Fitting an antibody to a Segatella copri amidoligase

The target was an ATP-grasp fold amidoligase family protein from Segatella copri, or possibly one domain of it. Its site comprised a helical face, stretches of strand with an intervening loop, and the amino terminus. The binder was an antibody Fv.

Target sequence: MAENDLRDYKFFCFDGVPTYCQVISDRNTDEKIDFFDMQWEHLVGLVGLNDNVQNSEQDIPCPDSFLEMKLLAAKLANKLPFSRIDFYEINHRPYFGEITFFPADAFGSFRPMDWNDRMGDMITLNV

Starting design: VH: QVQLQQSGPGLVKPSQTLSLTCAISGDSASILDAVWNWIRQSPSRGLEWLGRISYSFTWRNDYALSVKSRITINPDTSKNQFSLQLNSVTPEDTAVYYCAREPLINGGRFEIWGQGTLVTVSS VL: DIQMTQSPSSLSASVGDRVTITCRASQTVEFVLAWYQQKPGKAPKLLIYAASNLQSGVPSRFSGSGSGTDFTLTISSLQPEDFATYYCQQAFDGSTFGQGTKVEIK

Modelled complex:
Amino acid sequence: MAENDLRDYKFFCFDGVPTYCQVISDRNTDEKIDFFDMQWEHLVGLVGLNDNVQNSEQDIPCPDSFLEMKLLAAKLANKLPFSRIDFYEINHRPYFGEITFFPADAFGSFRPMDWNDRMGDMITLNV
Amino acid sequence: QVQLQQSGPGLVKPSQTLSLTCAISGDSASILDAVWNWIRQSPSRGLEWLGRISYSFTWRNDYALSVKSRITINPDTSKNQFSLQLNSVTPEDTAVYYCAREPLINGGRFEIWGQGTLVTVSS
Amino acid sequence: DIQMTQSPSSLSASVGDRVTITCRASQTVEFVLAWYQQKPGKAPKLLIYAASNLQSGVPSRFSGSGSGTDFTLTISSLQPEDFATYYCQQAFDGSTFGQGTKVEIK
């Protein structure tokens, strides 16, 4: 394995169901953001930060522990309308990082902009 | 509390297979709830991680590159134990062998160790 | 393989001394580093994990610091029961132990 920075795997969960995985790569050099669905299909062009961040120029392989991450994310997400469950992968296993209930830049932070609506429509509004 | 009890022969002839067993006991101690490791220790090489096994829909093994061609770690869920088999041993495999428990979530540490088993490889 | 190098290999100290042991990795292990204490005839005992987290039941005189490639174990006031050999262990990629540091009575 190259001496790249440790990747973040952030699972966006709606009503306890993991739906998208945000991957942050090369955090210390030229940070890249990529999104994948639960079949590890790349959502090309989707980025989720206010920075001028681009997709990785390299294919990002499915982590060895992807299935385990999905199961842990579902369990940790419980029945919440939205949560984001963050992992690293260390030694082919999930290493739990943190849970975020509402990302700081949730609304208006995705590009292309229609994804803000897509993500928002997946959250049941319970104000 | 989880406890690990090792068993197996302490003398093995060169070219034979080293075989050890680690029994897991204690309240709520299940082989399915952790990552299970084998480590050995010798004066010449010090502490050396050999491999591990864990369950997630299926059993997964990770083996150290240095022994990958000779090692097998197997679970026995009915007996709540796991085993080490190291094929084609030489005197360089003489060591104290330990089994160890690693947390399933946020691992990277061996929190509970078996008592150790000295295995001598000689004719 | 990631090589782990401890310094010093041995040291002599008196009860009450502050003892510092370092561990250097040949490449980054991020935060995935543990420290163990081993007494003769016994299995290693976990002291510190994830670089700086104190294992339950371990006295607070033990502390760990560092990240990436350089790590330190500190014993703030050495006690008679602390004379032992100490090992660092990375678990970022496989697992590798340092060669050990023996702490002896001066």

All structures and outcomes were computed, not measured, with each swap judged by its predicted interface. Numbering ran sequentially along each chain rather than by an antibody scheme.

The target's helix presented acidic Glu68 beside Leu71, Leu72 and Lys75. Its strands supplied Ile90, basic Arg93, Pro94, Tyr95 and Phe96, with Asn91 in the loop. The heavy chain met the helix and strands, while the light chain lay over the Asn91 region and the amino-terminal segment. The starting antibody served as the working design until a candidate surpassed it.

The first candidate carried heavy-chain Ser56Asn and was predicted to bind far worse. The serine, in CDR-H2, had hydrogen-bonded to target Glu68. Asparagine can also donate a hydrogen bond, but this complex could not be modelled reliably, so the contacts offered no explanation. The swap was dropped.

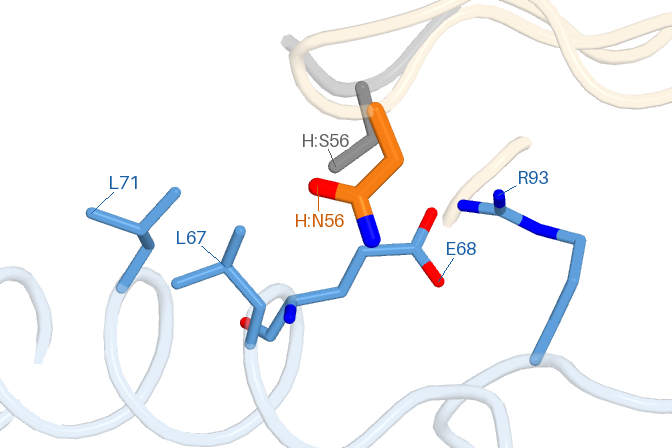
Heavy-chain Ser56Asn is laid onto the earlier pose near target Glu68, Leu71 and Arg93, with the old side chain gray, the new one orange and target residues blue. These views use one predicted model apiece and draw its polar contacts as dashes; the description keeps to bonds found in a majority of the models.

Heavy-chain Ser56Gly was then paired with heavy-chain Leu104Ile, and the modelled interface deteriorated sharply. Glycine removed the hydroxyl that had bonded to target Glu68. Leu104, in CDR-H3, had rested against target Arg93 and bonded to it through the backbone, an arrangement that isoleucine's branching near the main chain might have disturbed. With no dependable pose, neither swap could be singled out, and neither was kept.

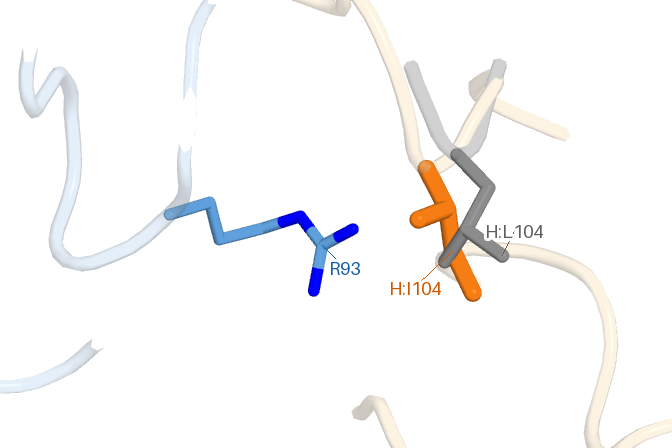
Heavy-chain Leu104Ile is shown beside target Arg93.

With heavy-chain Gly107Tyr and light-chain Gly94Ser, predicted affinity fell steeply. The CDR-H3 glycine had only grazed target Tyr95, whereas the CDR-L3 glycine had made a backbone hydrogen bond to target Asn91. Either position may have needed glycine's small size or flexibility, but the new placement was too uncertain to tell. The starting antibody remained the working design.

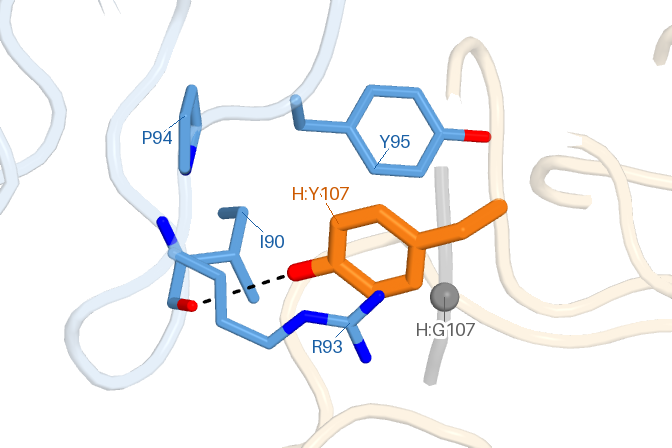
Heavy-chain Gly107Tyr is shown with target Ile90, Arg93, Pro94 and Tyr95.

A candidate combining heavy-chain Ser56Arg and Gly108Tyr was predicted to bind far better. Arg56 replaced the serine's hydrogen bond with a salt bridge to target Glu68, although it also lay against the like-charged target Arg93. In CDR-H3, where Gly108 had made no lasting contact, tyrosine settled against target Ile90, Arg93 and Tyr95 and hydrogen-bonded to the Ile90 backbone. Heavy-chain Phe57 exchanged contact with target Leu67 for Glu68, and heavy-chain Arg52 let go of target Asn91. The charge pair and the newly covered strand surface plausibly outweighed those losses, though their shares could not be separated. Both swaps entered the working design.

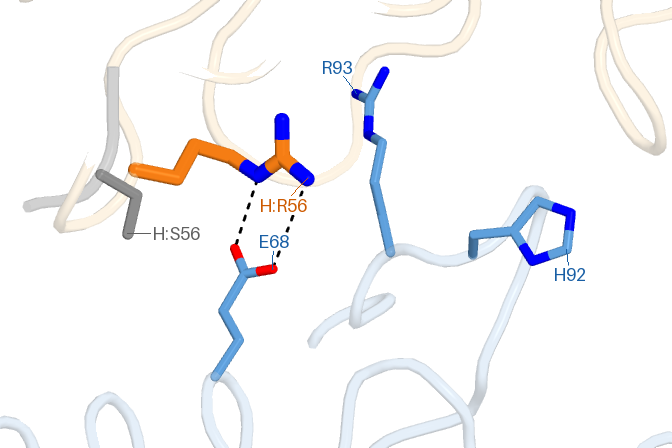
Heavy-chain Ser56Arg is shown near target Glu68, His92 and Arg93, with the old binder laid onto the new pose.

Light-chain Ser52Asn and Ala91Asp came next, and the modelled interface improved. Position 52, in CDR-L2, had no persistent contact before or after. In CDR-L3, Asp91 preserved alanine's backbone hydrogen bond to target Asn91 and added a side-chain bond, a natural pairing of carboxylate and amide. That was the likelier source of the gain, although it was not tested alone. Both swaps were carried forward.

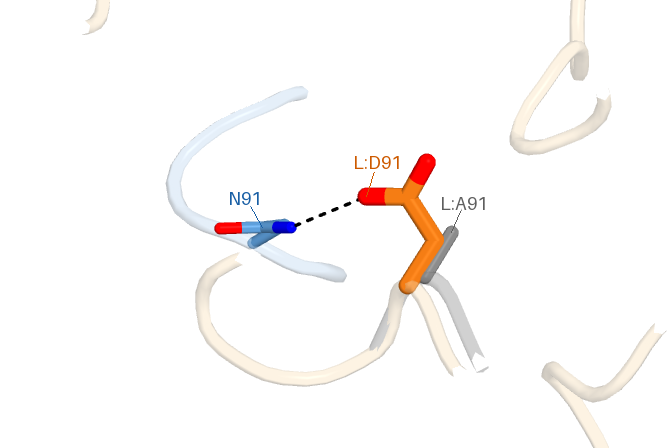
Light-chain Ala91Asp is shown beside target Asn91.

Heavy-chain Phe57Met with Arg60Asn left predicted affinity essentially unchanged. Methionine, like phenylalanine, lay along the target helix at Glu68 and Leu71, touching Leu67 instead of Leu72. Asn60 gave up the arginine's salt bridge to target Glu68, while the charge of heavy-chain Arg56 no longer sat close to target Arg93. These CDR-H2 changes may have been individually mild or may have offset each other. Neither was adopted.

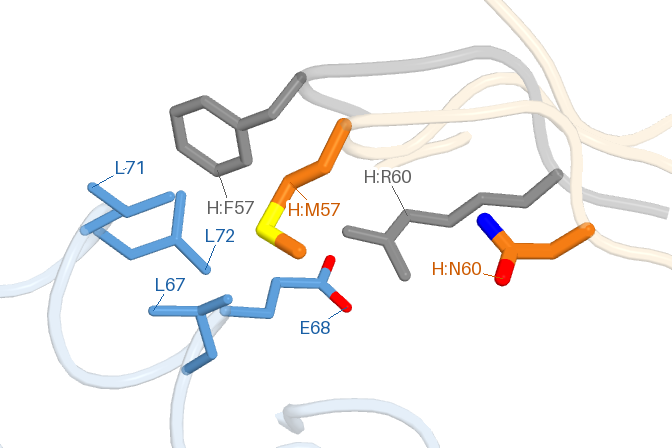
Heavy-chain Phe57Met and Arg60Asn are shown with target Leu67, Glu68, Leu71 and Leu72.

When heavy-chain Arg56Tyr was tried alone, predicted affinity fell. Tyrosine leaned on target Glu68 and Leu72 but could not form a salt bridge, and its heavy-chain neighbour Phe57 lost contact with those same residues. New contacts to target Arg93 from heavy-chain Arg52 and Tyr108 did not compensate. The result suggested that positive charge suited this position better than aromatic bulk, and arginine stayed.

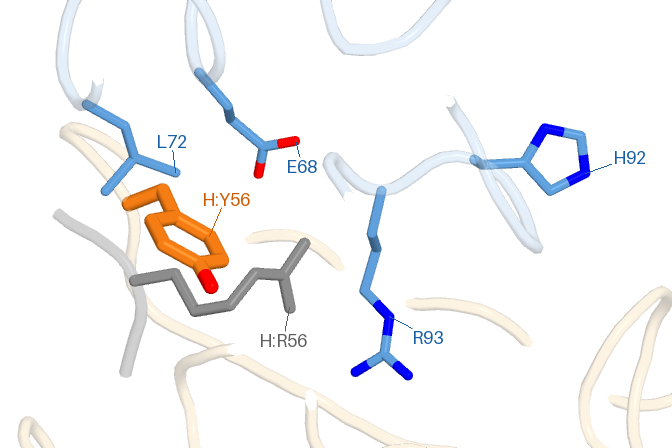
Heavy-chain Arg56Tyr is shown among target Glu68, Leu72, His92 and Arg93.

The single swap heavy-chain Ile105Tyr made predicted affinity rise. In the working design, this CDR-H3 isoleucine had merely brushed target Phe96. Tyrosine spanned helix and strand, fitting against target Leu72, Pro94 and Phe96 and hydrogen-bonding to Glu68. A ring tipped with a hydroxyl appeared well matched to a hydrophobic patch with an acidic rim. Target Arg93 also gained contact with heavy-chain Arg52 and was no longer close to the charge of heavy-chain Arg56. This candidate became the working design.

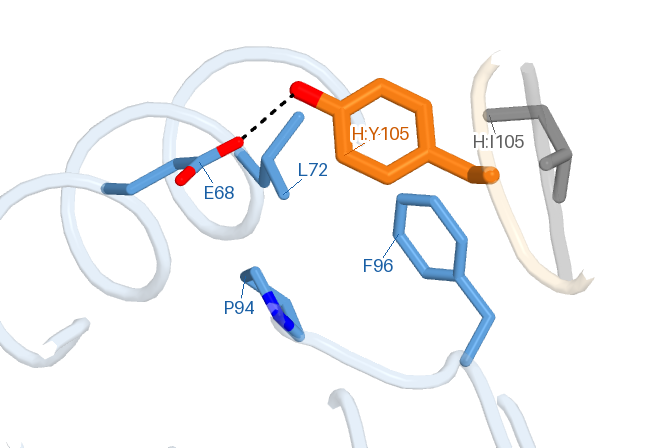
Heavy-chain Ile105Tyr is shown with target Glu68, Leu72, Pro94 and Phe96.

The candidate bearing heavy-chain Arg56Asn and Tyr105Gly was predicted to bind much worse. Asn56 offered target Glu68 a hydrogen bond in place of the salt bridge, and Gly105 scarcely reached target Pro94. The antibody shifted, and heavy-chain Phe57 lost target Leu72 and Lys75. Removing charge and ring together probably loosened the hold on the helix, and the pair was discarded.

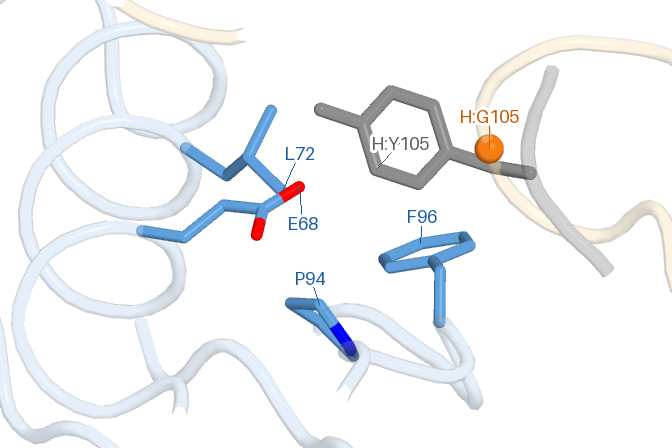
Heavy-chain Tyr105Gly is shown with target Glu68, Leu72, Pro94 and Phe96.

After heavy-chain Glu102Tyr, the modelled interface deteriorated. The CDR-H3 glutamate had formed a salt bridge with target Arg93. Tyrosine still touched and hydrogen-bonded to that arginine, but heavy-chain Arg52 lost its contact there. A neutral partner seemed a poor substitute for a countercharge among so many arginines, and glutamate was retained.

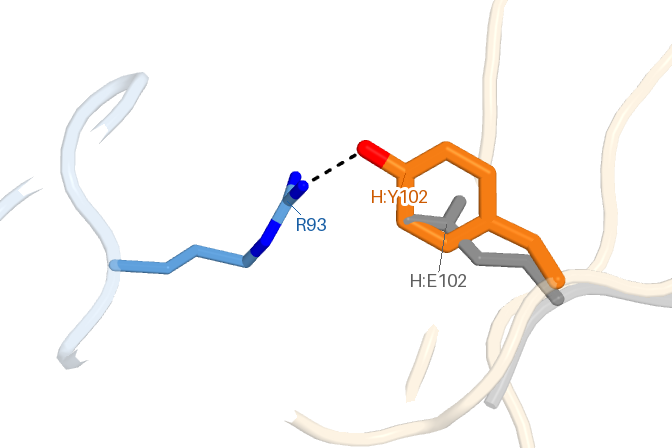
Heavy-chain Glu102Tyr is shown beside target Arg93.

Heavy-chain Asn106Arg and Tyr108Arg together brought a large fall in predicted affinity. In CDR-H3, Asn106 had lain against target Tyr95 and Phe96 and bonded to the Phe96 backbone, while Tyr108 had covered target Ile90, Arg93 and Tyr95. No trustworthy pose emerged, so lost fit and repulsion from target Arg93 were only possible explanations. The working design stood.

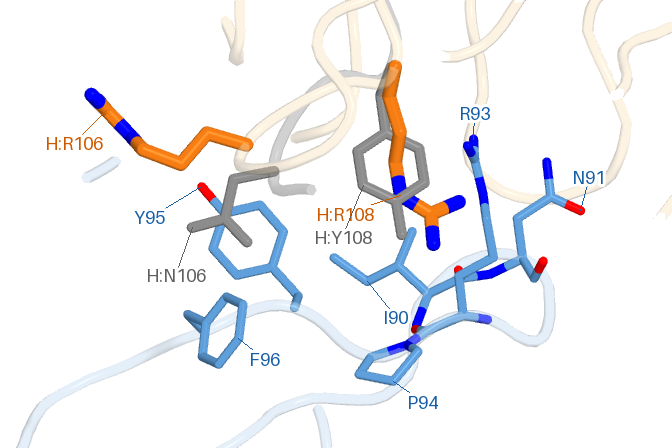
Heavy-chain Asn106Arg and Tyr108Arg are laid onto the earlier pose near target Ile90, Arg93, Tyr95 and Phe96.

Another candidate joined heavy-chain Arg52Glu to Tyr105Ser and was predicted to bind worse. Glu52, in CDR-H2, turned a like-charge encounter with target Arg93 into a salt bridge. Ser105, however, kept none of the tyrosine's contacts, heavy-chain Phe57 lost target Lys75, and the charge of heavy-chain Arg56 again approached Arg93. Losing the ring probably cost more than the new pairing supplied, leaving the value of Glu52 alone unknown. Both swaps were set aside.

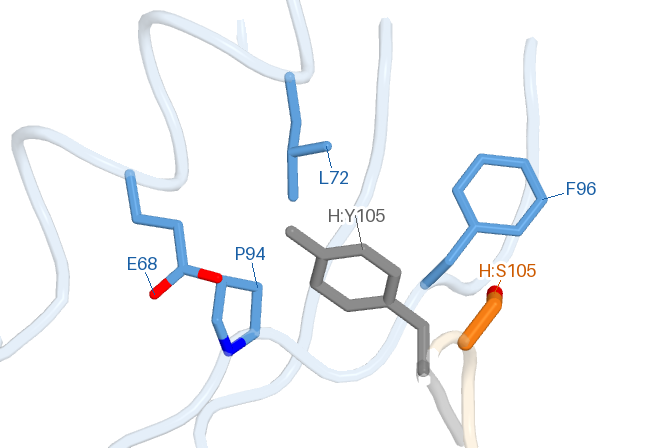
Heavy-chain Tyr105Ser is shown with target Glu68, Leu72, Pro94 and Phe96.

With heavy-chain Asn106Trp and light-chain Phe31Ile, the modelled interface deteriorated greatly. Tryptophan still touched target Phe96 but lost the bond to its backbone and the contact with Tyr95. In CDR-L1, Phe31 had linked target Met1, Ala2 and Asn4 with Ile90 and Tyr95, and isoleucine held none of them. Light-chain Phe92 also lost its backbone bond to target Asn91. Either swap could have driven the decline, which added CDR-H3 contacts with target Arg93 did not prevent, and neither was kept.

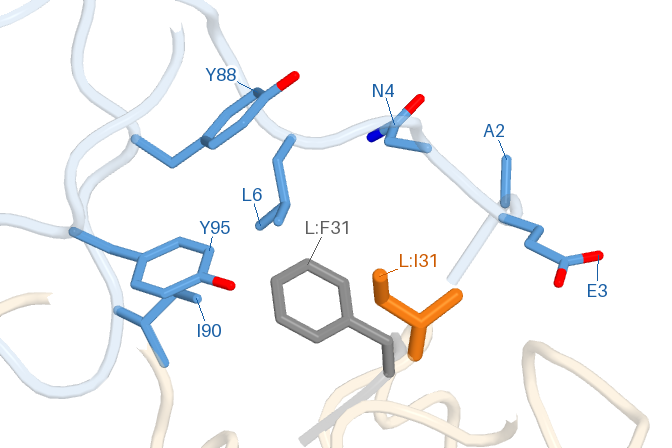
Light-chain Phe31Ile is shown among target Ala2, Asn4, Leu6, Tyr88, Ile90 and Tyr95.

Light-chain Ala50Tyr was predicted to bind about as well as the working design. The CDR-L2 alanine had skimmed target Ala2, and tyrosine rested on target Tyr95 instead. The added contact brought no evident benefit, perhaps because other antibody residues already covered that ring. Alanine remained.

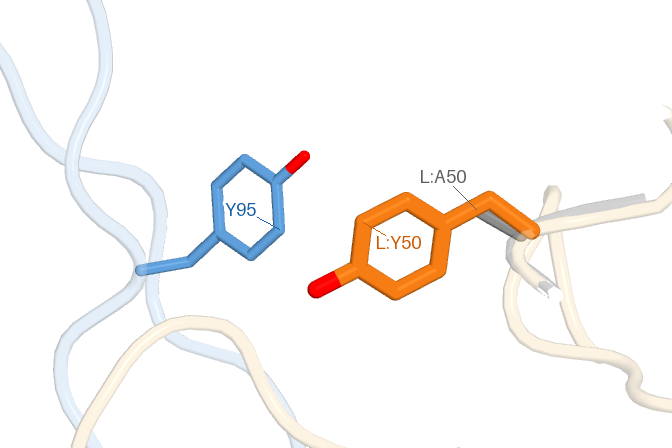
Light-chain Ala50Tyr is shown beside target Tyr95.

When heavy-chain Phe57Leu accompanied Tyr108Asp, predicted affinity fell. Leucine kept target Glu68 and Leu71 and picked up Leu67, but no longer reached Leu72 or Lys75. Asp108 made only glancing contact with target Tyr95, forfeiting the tyrosine's packing and its bond to the Ile90 backbone. Heavy-chain Arg60 also lost its salt bridge to target Glu68. Reduced coverage apparently outweighed new backbone bonds from heavy-chain Pro103 and Leu104 to target Arg93, and the swaps were dropped.

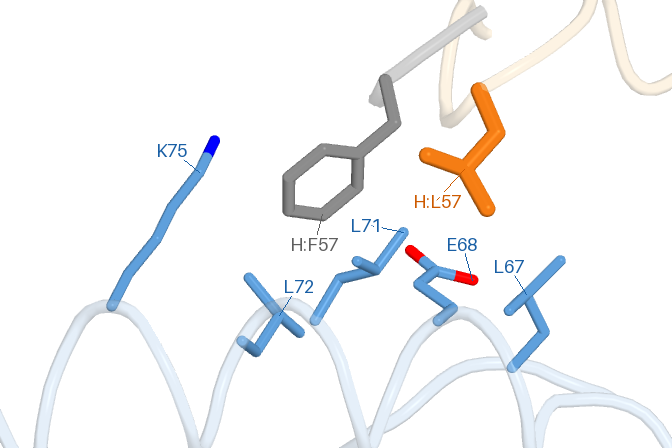
Heavy-chain Phe57Leu is shown with target Leu67, Glu68, Leu71, Leu72 and Lys75.

The best design overall thus carried heavy-chain Ser56Arg, Ile105Tyr and Gly108Tyr with light-chain Ser52Asn and Ala91Asp. Its interface was modelled with confidence, and it was predicted to bind far better than the starting antibody.

Final design: VH: QVQLQQSGPGLVKPSQTLSLTCAISGDSASILDAVWNWIRQSPSRGLEWLGRISYRFTWRNDYALSVKSRITINPDTSKNQFSLQLNSVTPEDTAVYYCAREPLYNGYRFEIWGQGTLVTVSS VL: DIQMTQSPSSLSASVGDRVTITCRASQTVEFVLAWYQQKPGKAPKLLIYAANNLQSGVPSRFSGSGSGTDFTLTISSLQPEDFATYYCQQDFDGSTFGQGTKVEIK

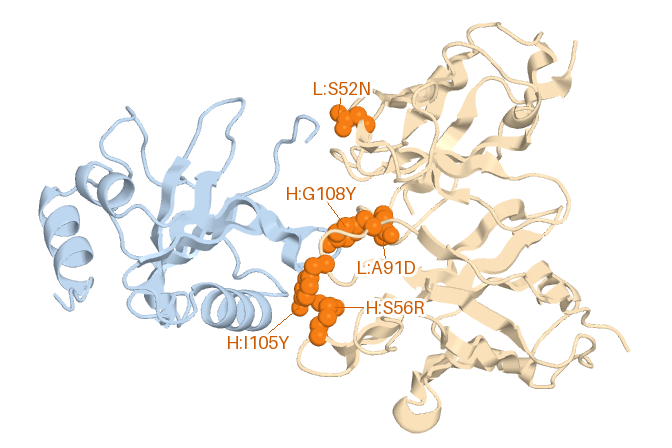
The final complex is shown with the target pale blue, the binder pale orange and side chains that differ from the start as orange spheres.

The predictions favored a binder that answered the target's charges, with heavy-chain Arg56, accompanied by Arg60, facing Glu68 and heavy-chain Glu102 facing Arg93. They favored tyrosines where a side chain could both pack and hydrogen-bond, at heavy-chain position 105 between helix and strand and at 108 over target Ile90 and Tyr95. Heavy-chain position 57 appeared to suit a sizeable hydrophobic residue along the helix. On the evidence of paired swaps, the preferred design also had heavy-chain Asn106 at the target Phe96 backbone, light-chain Phe31 beside the target's amino terminus, and light-chain Asp91 and Gly94 at target Asn91. The changes to avoid were neutral replacements at heavy-chain 56 or 102, and combinations that stripped the rings from heavy-chain 105 or 108 or light-chain 31, or put bulky residues at heavy-chain 106 or 107.